The starting design was a 93-residue minibinder against phosphoglycolate phosphatase from Hyphomicrobiales.

Target sequence: MHLAPELGIGRFIKGIVGSGYEAFDISPERYPPELNTRQLDLVTDAEKLPSQHYDIVLHSHVMEHLPCNETAVLYHLHRSLKPGGKHIFCIPIHDGHYESDLGNLSGEERTRRFHQHDHIRRFGRADFQNTIGMIFDLKLFDLERLVGANQLRANAIPEEGWRGVSGHMYYFAEKDDIKLKE

Starting design: GERLFHLRVSISDAKKLLEHGKRVVDPKLVKLVEKLLKGIKPIEKDIGILTLNREEYRVFQVFLLKALAAVRTDEENRIVQRFFRAAAEAANA

A model of the two together, with the target as the first chain:
């Protein structure tokens, strides 16, 4: 499952898995036809996802946009993984605390509070364990140890993003890394 | 069951959680949860321990997921989220 598919990543994955690639978005018409993106509204449809169906669930920069509780969506996305399945995601994490507003803010107010007119929330480093870290047993990545300082500099990755939780890194959770077990 | 789950929860939040659940969750499930919430043992001002066996924990988890999906305000969202955290902490104790 690939939510809000980035075209380059989508083409690459589809080239590997073929018909095993499924792309979804609330507005599928915005995506190239070659991805065969289907409509999915996570707000209404996350609890309807099939259990133990996907080998991989991939999403990047989706959770900050959802006009609902994102923890429930993350739970249901993870529930849709097969045994041994992998949940791969990128969520922007900022200094400070989690903030959200599900109310009727103007796009201008949302831009002021959340940096974009369609953002509902921001995630914070200071209380990460009360949000994403509440559902997943995420281990802190040492990206320098995994790929080396030379490779990180060659790819222009800033040093503040080399360790710990960062908006510049993908997070990885296996099926059994969920803290709220069935 | 042999396993017990001990949730450290706000007593005032439990009342608000039930009010939210009555509006948005199936009445049969709400009635079960109402019985569970009556069992909160106070330990401090506004703090109590909710003790659940495995079956009661699963019932409460299903309730929390439905209650989270139906939040309309940030206050409802924060309250249900705090209970979800308490449930996760109890499972990992």
């Amino acid at each position: 499952m690939h939510l809000a598919p980035e075209l380059g990543i989508g083409r690459f994955i589809k080239g590997i898995v073929g018909s095993g690639y499924e792309a979804f978005d609330i507005s599928p018409e915005r995506y190239p036809p070659e991805l065969n993106t289907r409509q999915l509204d996570l707000v209404t449809d996350a609890e309807k996802l099939p259990s133990q169906h996907y080998d991989i669930v991939l999403h990047s920069h989706v959770m900050e946009h959802l006009p609902c509780n994102e923890t429930a969506v993350l739970y249901h996305l993870h529930r849709s993984l097969k045994p041994g399945g992998k949940h791969i995601f990128c969520i922007p994490i900022h200094d400070g605390h989690y903030e959200s507003d599900l109310g009727n803010l103007s796009g201008e107010e949302r831009t002021r509070r959340f940096h974009q007119h369609d953002h509902i929330r921001r995630f914070g480093r200071a209380d990460f364990q009360n949000t994403i870290g509440m559902i997943f047993d995420l281990k802190l990545f040492d990206l320098e140890r995994l790929v080396g300082a030379n490779q990180l500099r060659a790819n222009a990755i800033p040093e503040e993003g080399w360790r710990g939780v960062s908006g510049h890194m993908y997070y990885f959770a296996e099926k059994d890394d969920i803290k709220l077990k069935e | 069951g042999e396993r017990l789950f001990h949730l450290r929860v706000s007593i005032s939040d439990a009342k608000k959680l039930l009010e939210h659940g009555k509006r948005v969750v199936d009445p049969k499930l709400v009635k079960l949860v109402e019985k569970l919430l009556k069992g909160i043992k106070p330990i401090e001002k506004d703090i109590g321990i909710l003790t659940l066996n495995r079956e009661e924990y699963r019932v409460f988890q299903v309730f929390l997921l439905k209650a989270l999906a139906a939040v309309r305000t940030d206050e409802e969202n924060r309250i249900v989220q705090r209970f979800f955290r308490a449930a996760a902490e109890a499972a990992n104790a």

Binder helices 3 and 4 lay across the target's N69 to Y75 segment, also reaching its S100 to L102 loop, its M134 and its tail around L180. All structures and effects described here came from prediction and may not match real binding. Residues belong to the binder unless assigned to the target.

## Round 1

The edit was D to N at position 74, on helix 4. D74 had hydrogen-bonded to target S100 and L102, close to the target's acidic D101. Predicted affinity was much higher, and this variant became the running best. N74 kept the bond to the backbone of target L102 and bonded to target D101, so a neutral amide probably relieved charge repulsion.

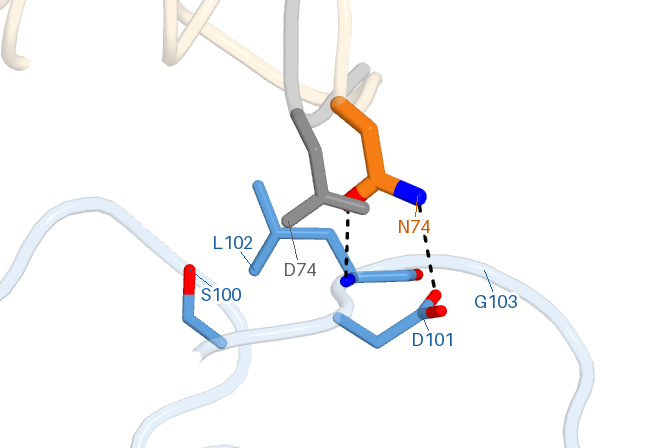
D to N at position 74, with the old side chain gray, the new one orange and target S100 to G103 blue. Here and below, any dashes link polar atoms that lie close in one sampled model; the discussion ignores those that don't recur across predictions.

## Round 2

Two edits came together: Y to H at position 57 and N to L at position 77. Y57 had no consistent partner, while N77 bonded to target N69 and touched target L102. The variant came out far behind in the prediction. It could not be placed reliably on the target, leaving the cause unclear.

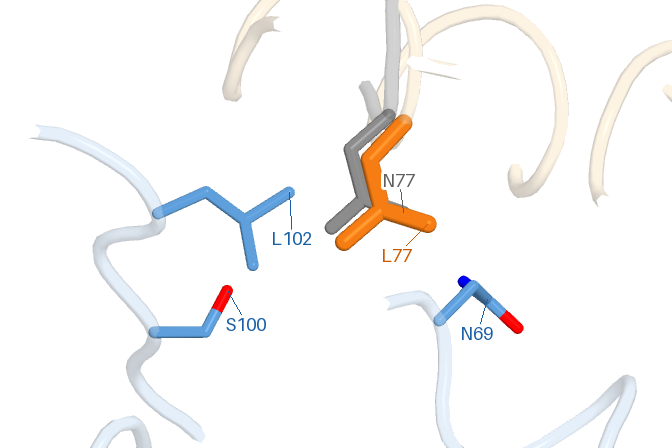
N to L at position 77, overlaid on the earlier pose, near target N69, S100 and L102.

## Round 3

Q to A at position 81 replaced a helix 4 amide that bonded to target N69 and T71. This was expected to reduce affinity sharply. No dependable binding arrangement emerged, suggesting that the polar side chain helped anchor this version of the binder.

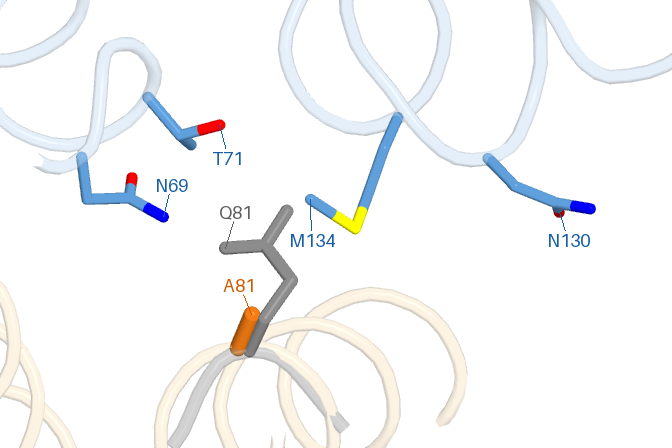
Q to A at position 81, near target N69, T71, N130 and M134.

## Round 4

L to H at position 68 changed a helix 3 residue resting against target N69, T71 and A72. Predicted affinity was lower. H68 touched target C68, N69 and A72, and its rigid, polar ring may have fitted this close approach poorly.

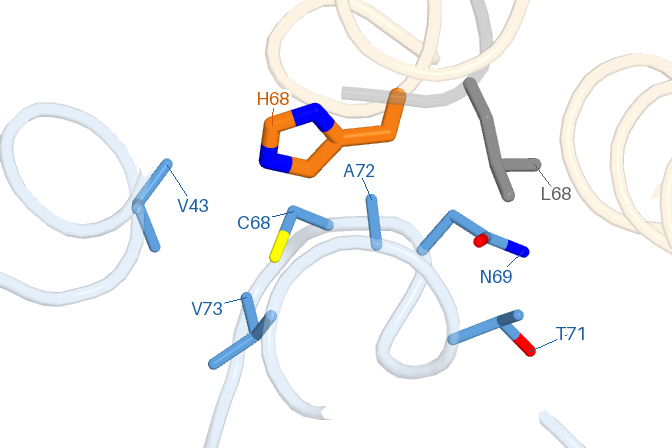
L to H at position 68, near target C68, N69, T71 and A72.

## Round 5

Helix 3 received L to V at position 65 and A to L at position 69. L65 had leaned on target Y75, and A69 only grazed target A72. The pair came out far ahead in the prediction and was carried forward. V65 contacted target Y75 and H76, while L69 reached target E47 and A72. Together they probably fitted nonpolar surface more snugly against the target's helices.

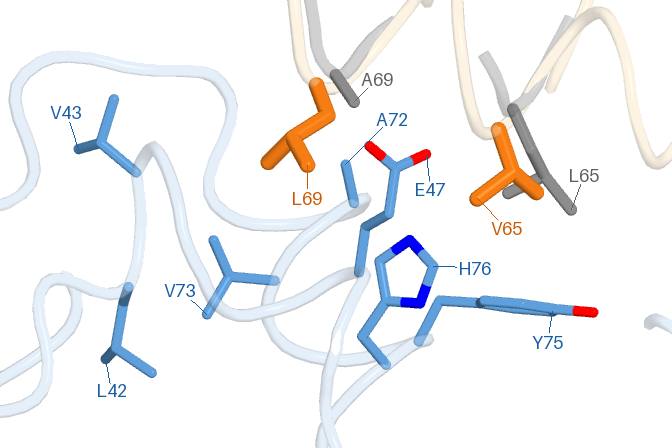
L to V at position 65 and A to L at position 69, near target E47, A72, Y75 and H76.

## Round 6

The edits were Q to F at position 61, L to G at position 68 and N to D at position 74. Q61 had contacted target Y75 and L180; L68, target N69, T71 and A72; and N74, target D101 and L102. The set was expected to enhance affinity and became the running best.

F61 spread over target Y75 and L180 to E182. G68 made a backbone-to-backbone hydrogen bond with target N69, perhaps because glycine allowed a closer approach. D74 bonded to target S100 and the backbone of target D101 and L102. These contacts may have outweighed the returning repulsion, though no edit was isolated.

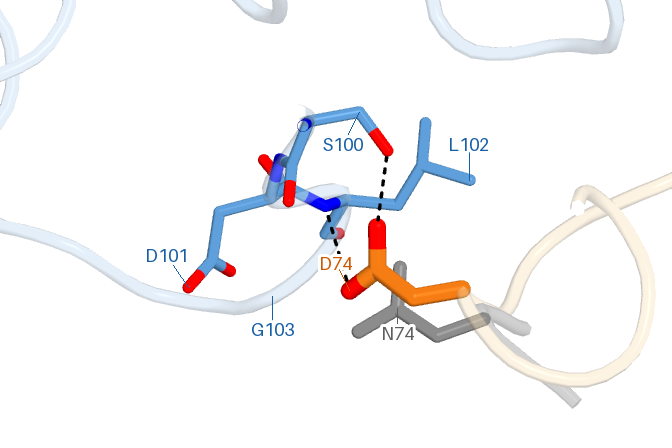
N to D at position 74, beside target S100 to G103.

## Round 7

This round combined Y to W at position 57 with F to I at positions 61 and 84. Y57 had contacted target K181 and E182; F61, target Y75 and the tail; and F84, target N69, T71, A72, M134 and L180. Predicted affinity was about unchanged, and the running best stood. I61 retained target Y75, and I84 target T71 and M134. New contacts may have compensated, including W57 against target L180 and a salt bridge from R58 to target E182.

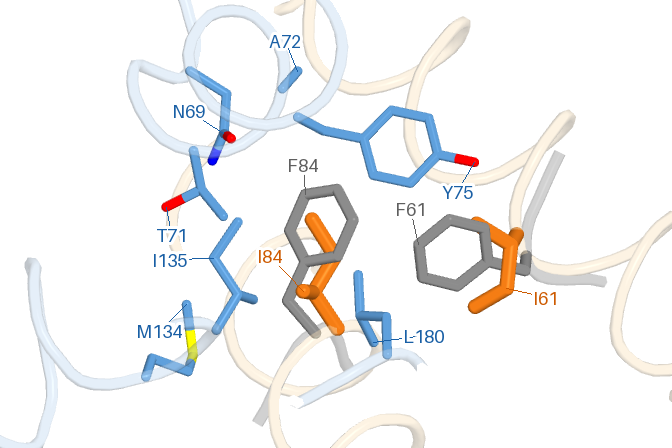
F to I at positions 61 and 84, near target T71, Y75, M134 and L180.

## Round 8

The edits were R to W at position 72, A to I at position 88 and N to D at position 92. Loop residue R72 had skimmed the target, A88 touched target L180, and N92 bonded to the backbone of target K179. The variant came out behind in the prediction. I88 reached target M134, I135, K179 and L180, but W72 and D92 made little contact, and Y57 lost its hold on the target's tail. Disturbed tail contacts were a plausible cause.

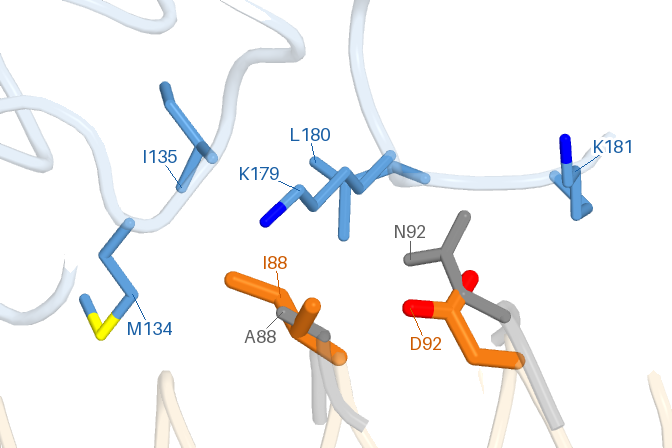
A to I at position 88 and N to D at position 92, near target M134, K179 and L180.

## Round 9

F to K at position 61 came with T to D at position 73 and Q to N at position 81. F61 had covered target Y75 and the tail, T73 brushed target L102, and Q81 bonded to target N69, T71 and N130. The prediction was roughly level, so the edits were not kept. K61 formed a salt bridge with target E182, possibly offsetting the lost ring. N81 still bonded to target N69, and D73 stayed peripheral.

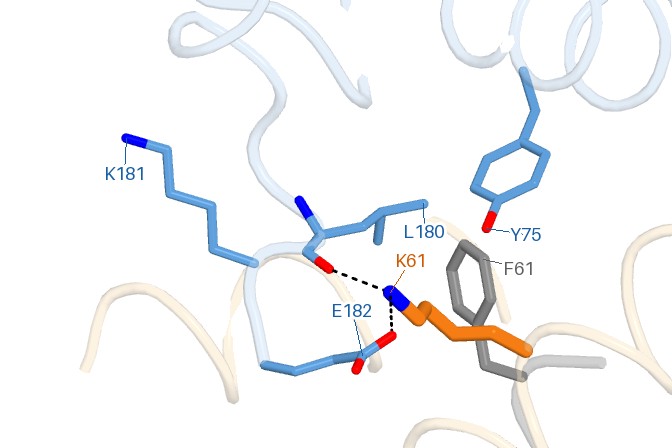
F to K at position 61, near target Y75 and L180 to E182.

## Round 10

N to Q at position 92 lengthened the side chain bonded to the backbone of target K179. Predicted affinity hardly moved, leaving the running best in place. Q92 touched the same residue without the hydrogen bond, which therefore seemed to contribute little.

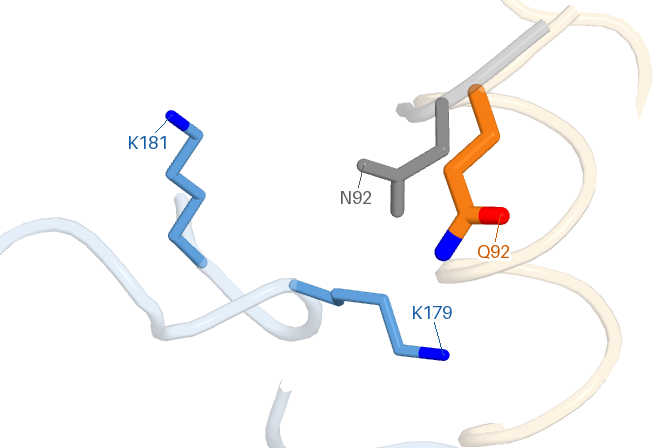
N to Q at position 92, near target K179 and K181.

## Round 11

Helix 4 received Q to Y at position 81 and F to W at position 84. Both old residues had contacted target N69 and T71, among others. Predicted affinity was much lower. Y81 bonded to target E70 and T71, and W84 to target N69, but Y57, R85 and A88 each lost a contact. The larger rings may have crowded the center and displaced the edges.

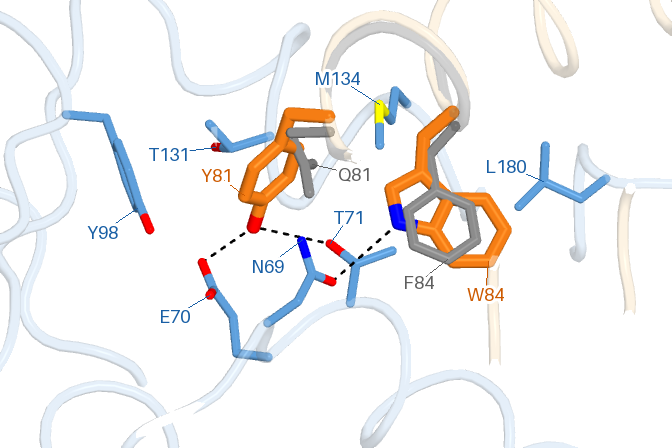
Q to Y at position 81 and F to W at position 84, near target N69, E70, T71 and M134.

## Round 12

The edits were L to A at position 69, N to D at position 77 and N to L at position 92. L69 had nestled against target E47, A72, V73 and H76; N77 bonded to target N69 and Y98; and N92 held target K179. The combination was expected to reduce affinity. A69 made only glancing contacts, D77 put negative charge near target E70, and L92 had no lasting partner. Lost packing and repulsion could both have contributed.

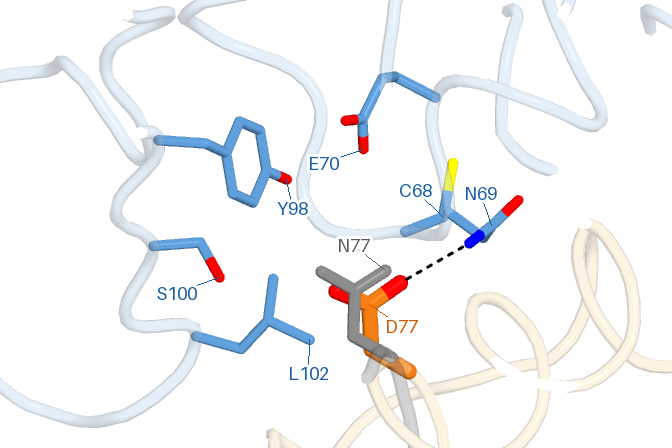
N to D at position 77, near target N69, E70, Y98 and L102.

## Round 13

R to K at position 54 accompanied D to L at position 74. R54 had grazed target E182, while D74 bonded to the target's S100 to L102 loop. This variant came out behind in the prediction. K54 remained marginal, and L74 scarcely reached target S100. The likeliest cost was that leucine's side chain cannot hydrogen-bond.

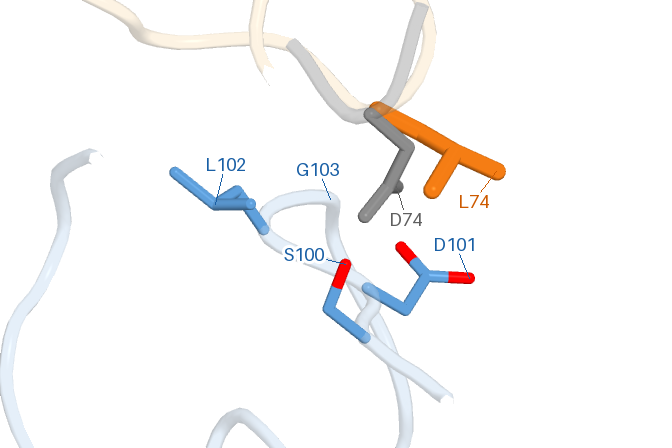
D to L at position 74, beside target S100 to G103.

## Round 14

This round paired I to F at position 11 with V to I at position 65. I11, on helix 1, had no stable target contact, and V65 touched target A72, Y75 and H76. Predicted affinity was similar, and neither edit was kept. The contacts persisted, suggesting that position 65 had room for another methyl group.

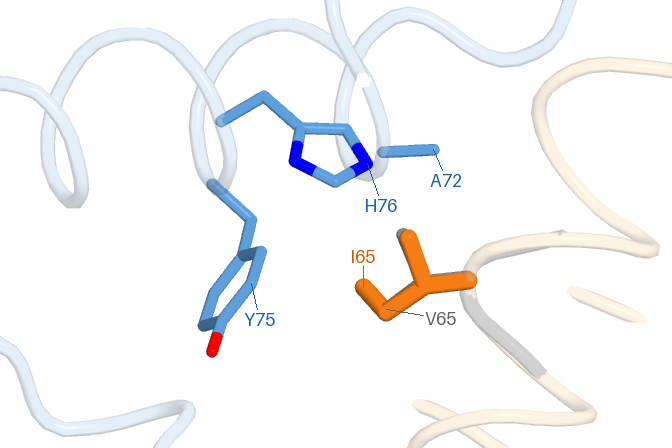
V to I at position 65, near target A72, Y75 and H76.

## Round 15

The edits were F to K at position 61, N to L at position 77 and A to L at position 87. F61 had lain on target Y75 and the tail, N77 bonded to target N69 and Y98, and A87 brushed target L180. The variant roughly tied in the prediction and was set aside. K61 contacted target Y75, L180 and K181; L77, target N69 and L102; and L87, target L180. New packing may have balanced hydrogen bonds lost at positions 77 and 81.

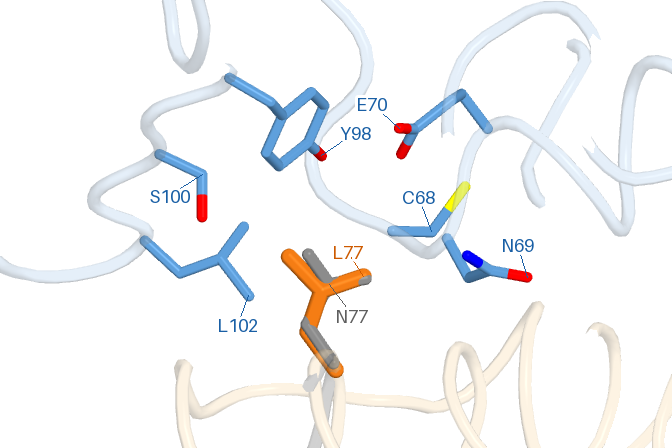
N to L at position 77, near target N69, Y98 and L102.

## The design overall

The best design came from round 6, with predicted affinity far above the start. It carried F61, V65, G68 and L69, with position 74 back at its original D.

Final design: GERLFHLRVSISDAKKLLEHGKRVVDPKLVKLVEKLLKGIKPIEKDIGILTLNREEYRVFFVFLVKAGLAVRTDEENRIVQRFFRAAAEAANA

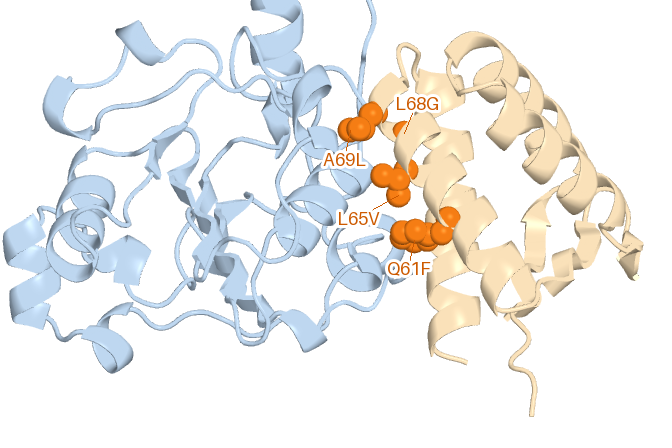
The final complex, with the target pale blue, the binder pale orange and side chains differing from the start as orange spheres.

On helix 3, the predictions favored valine or isoleucine at position 65 together with leucine at 69, covering the target's A72 to H76 surface. Glycine at 68, whose backbone bonded to target N69, was favored in combination with phenylalanine at 61. Position 61 also accepted lysine or isoleucine alongside other edits.

On helix 4, they favored a small hydrogen-bonding residue at 74, with asparagine ahead of aspartate when compared alone, an amide at 81, and phenylalanine or isoleucine at 84 against target T71 and M134. Asparagine suited 77, while leucine there gave mixed results in different combinations.

The predictions argued against histidine at 68 and alanine at 81. On the less direct evidence of combined edits, they also disfavored alanine at 69, leucine at 74, an acid at 77 near target E70, and enlarging both 81 and 84 at once.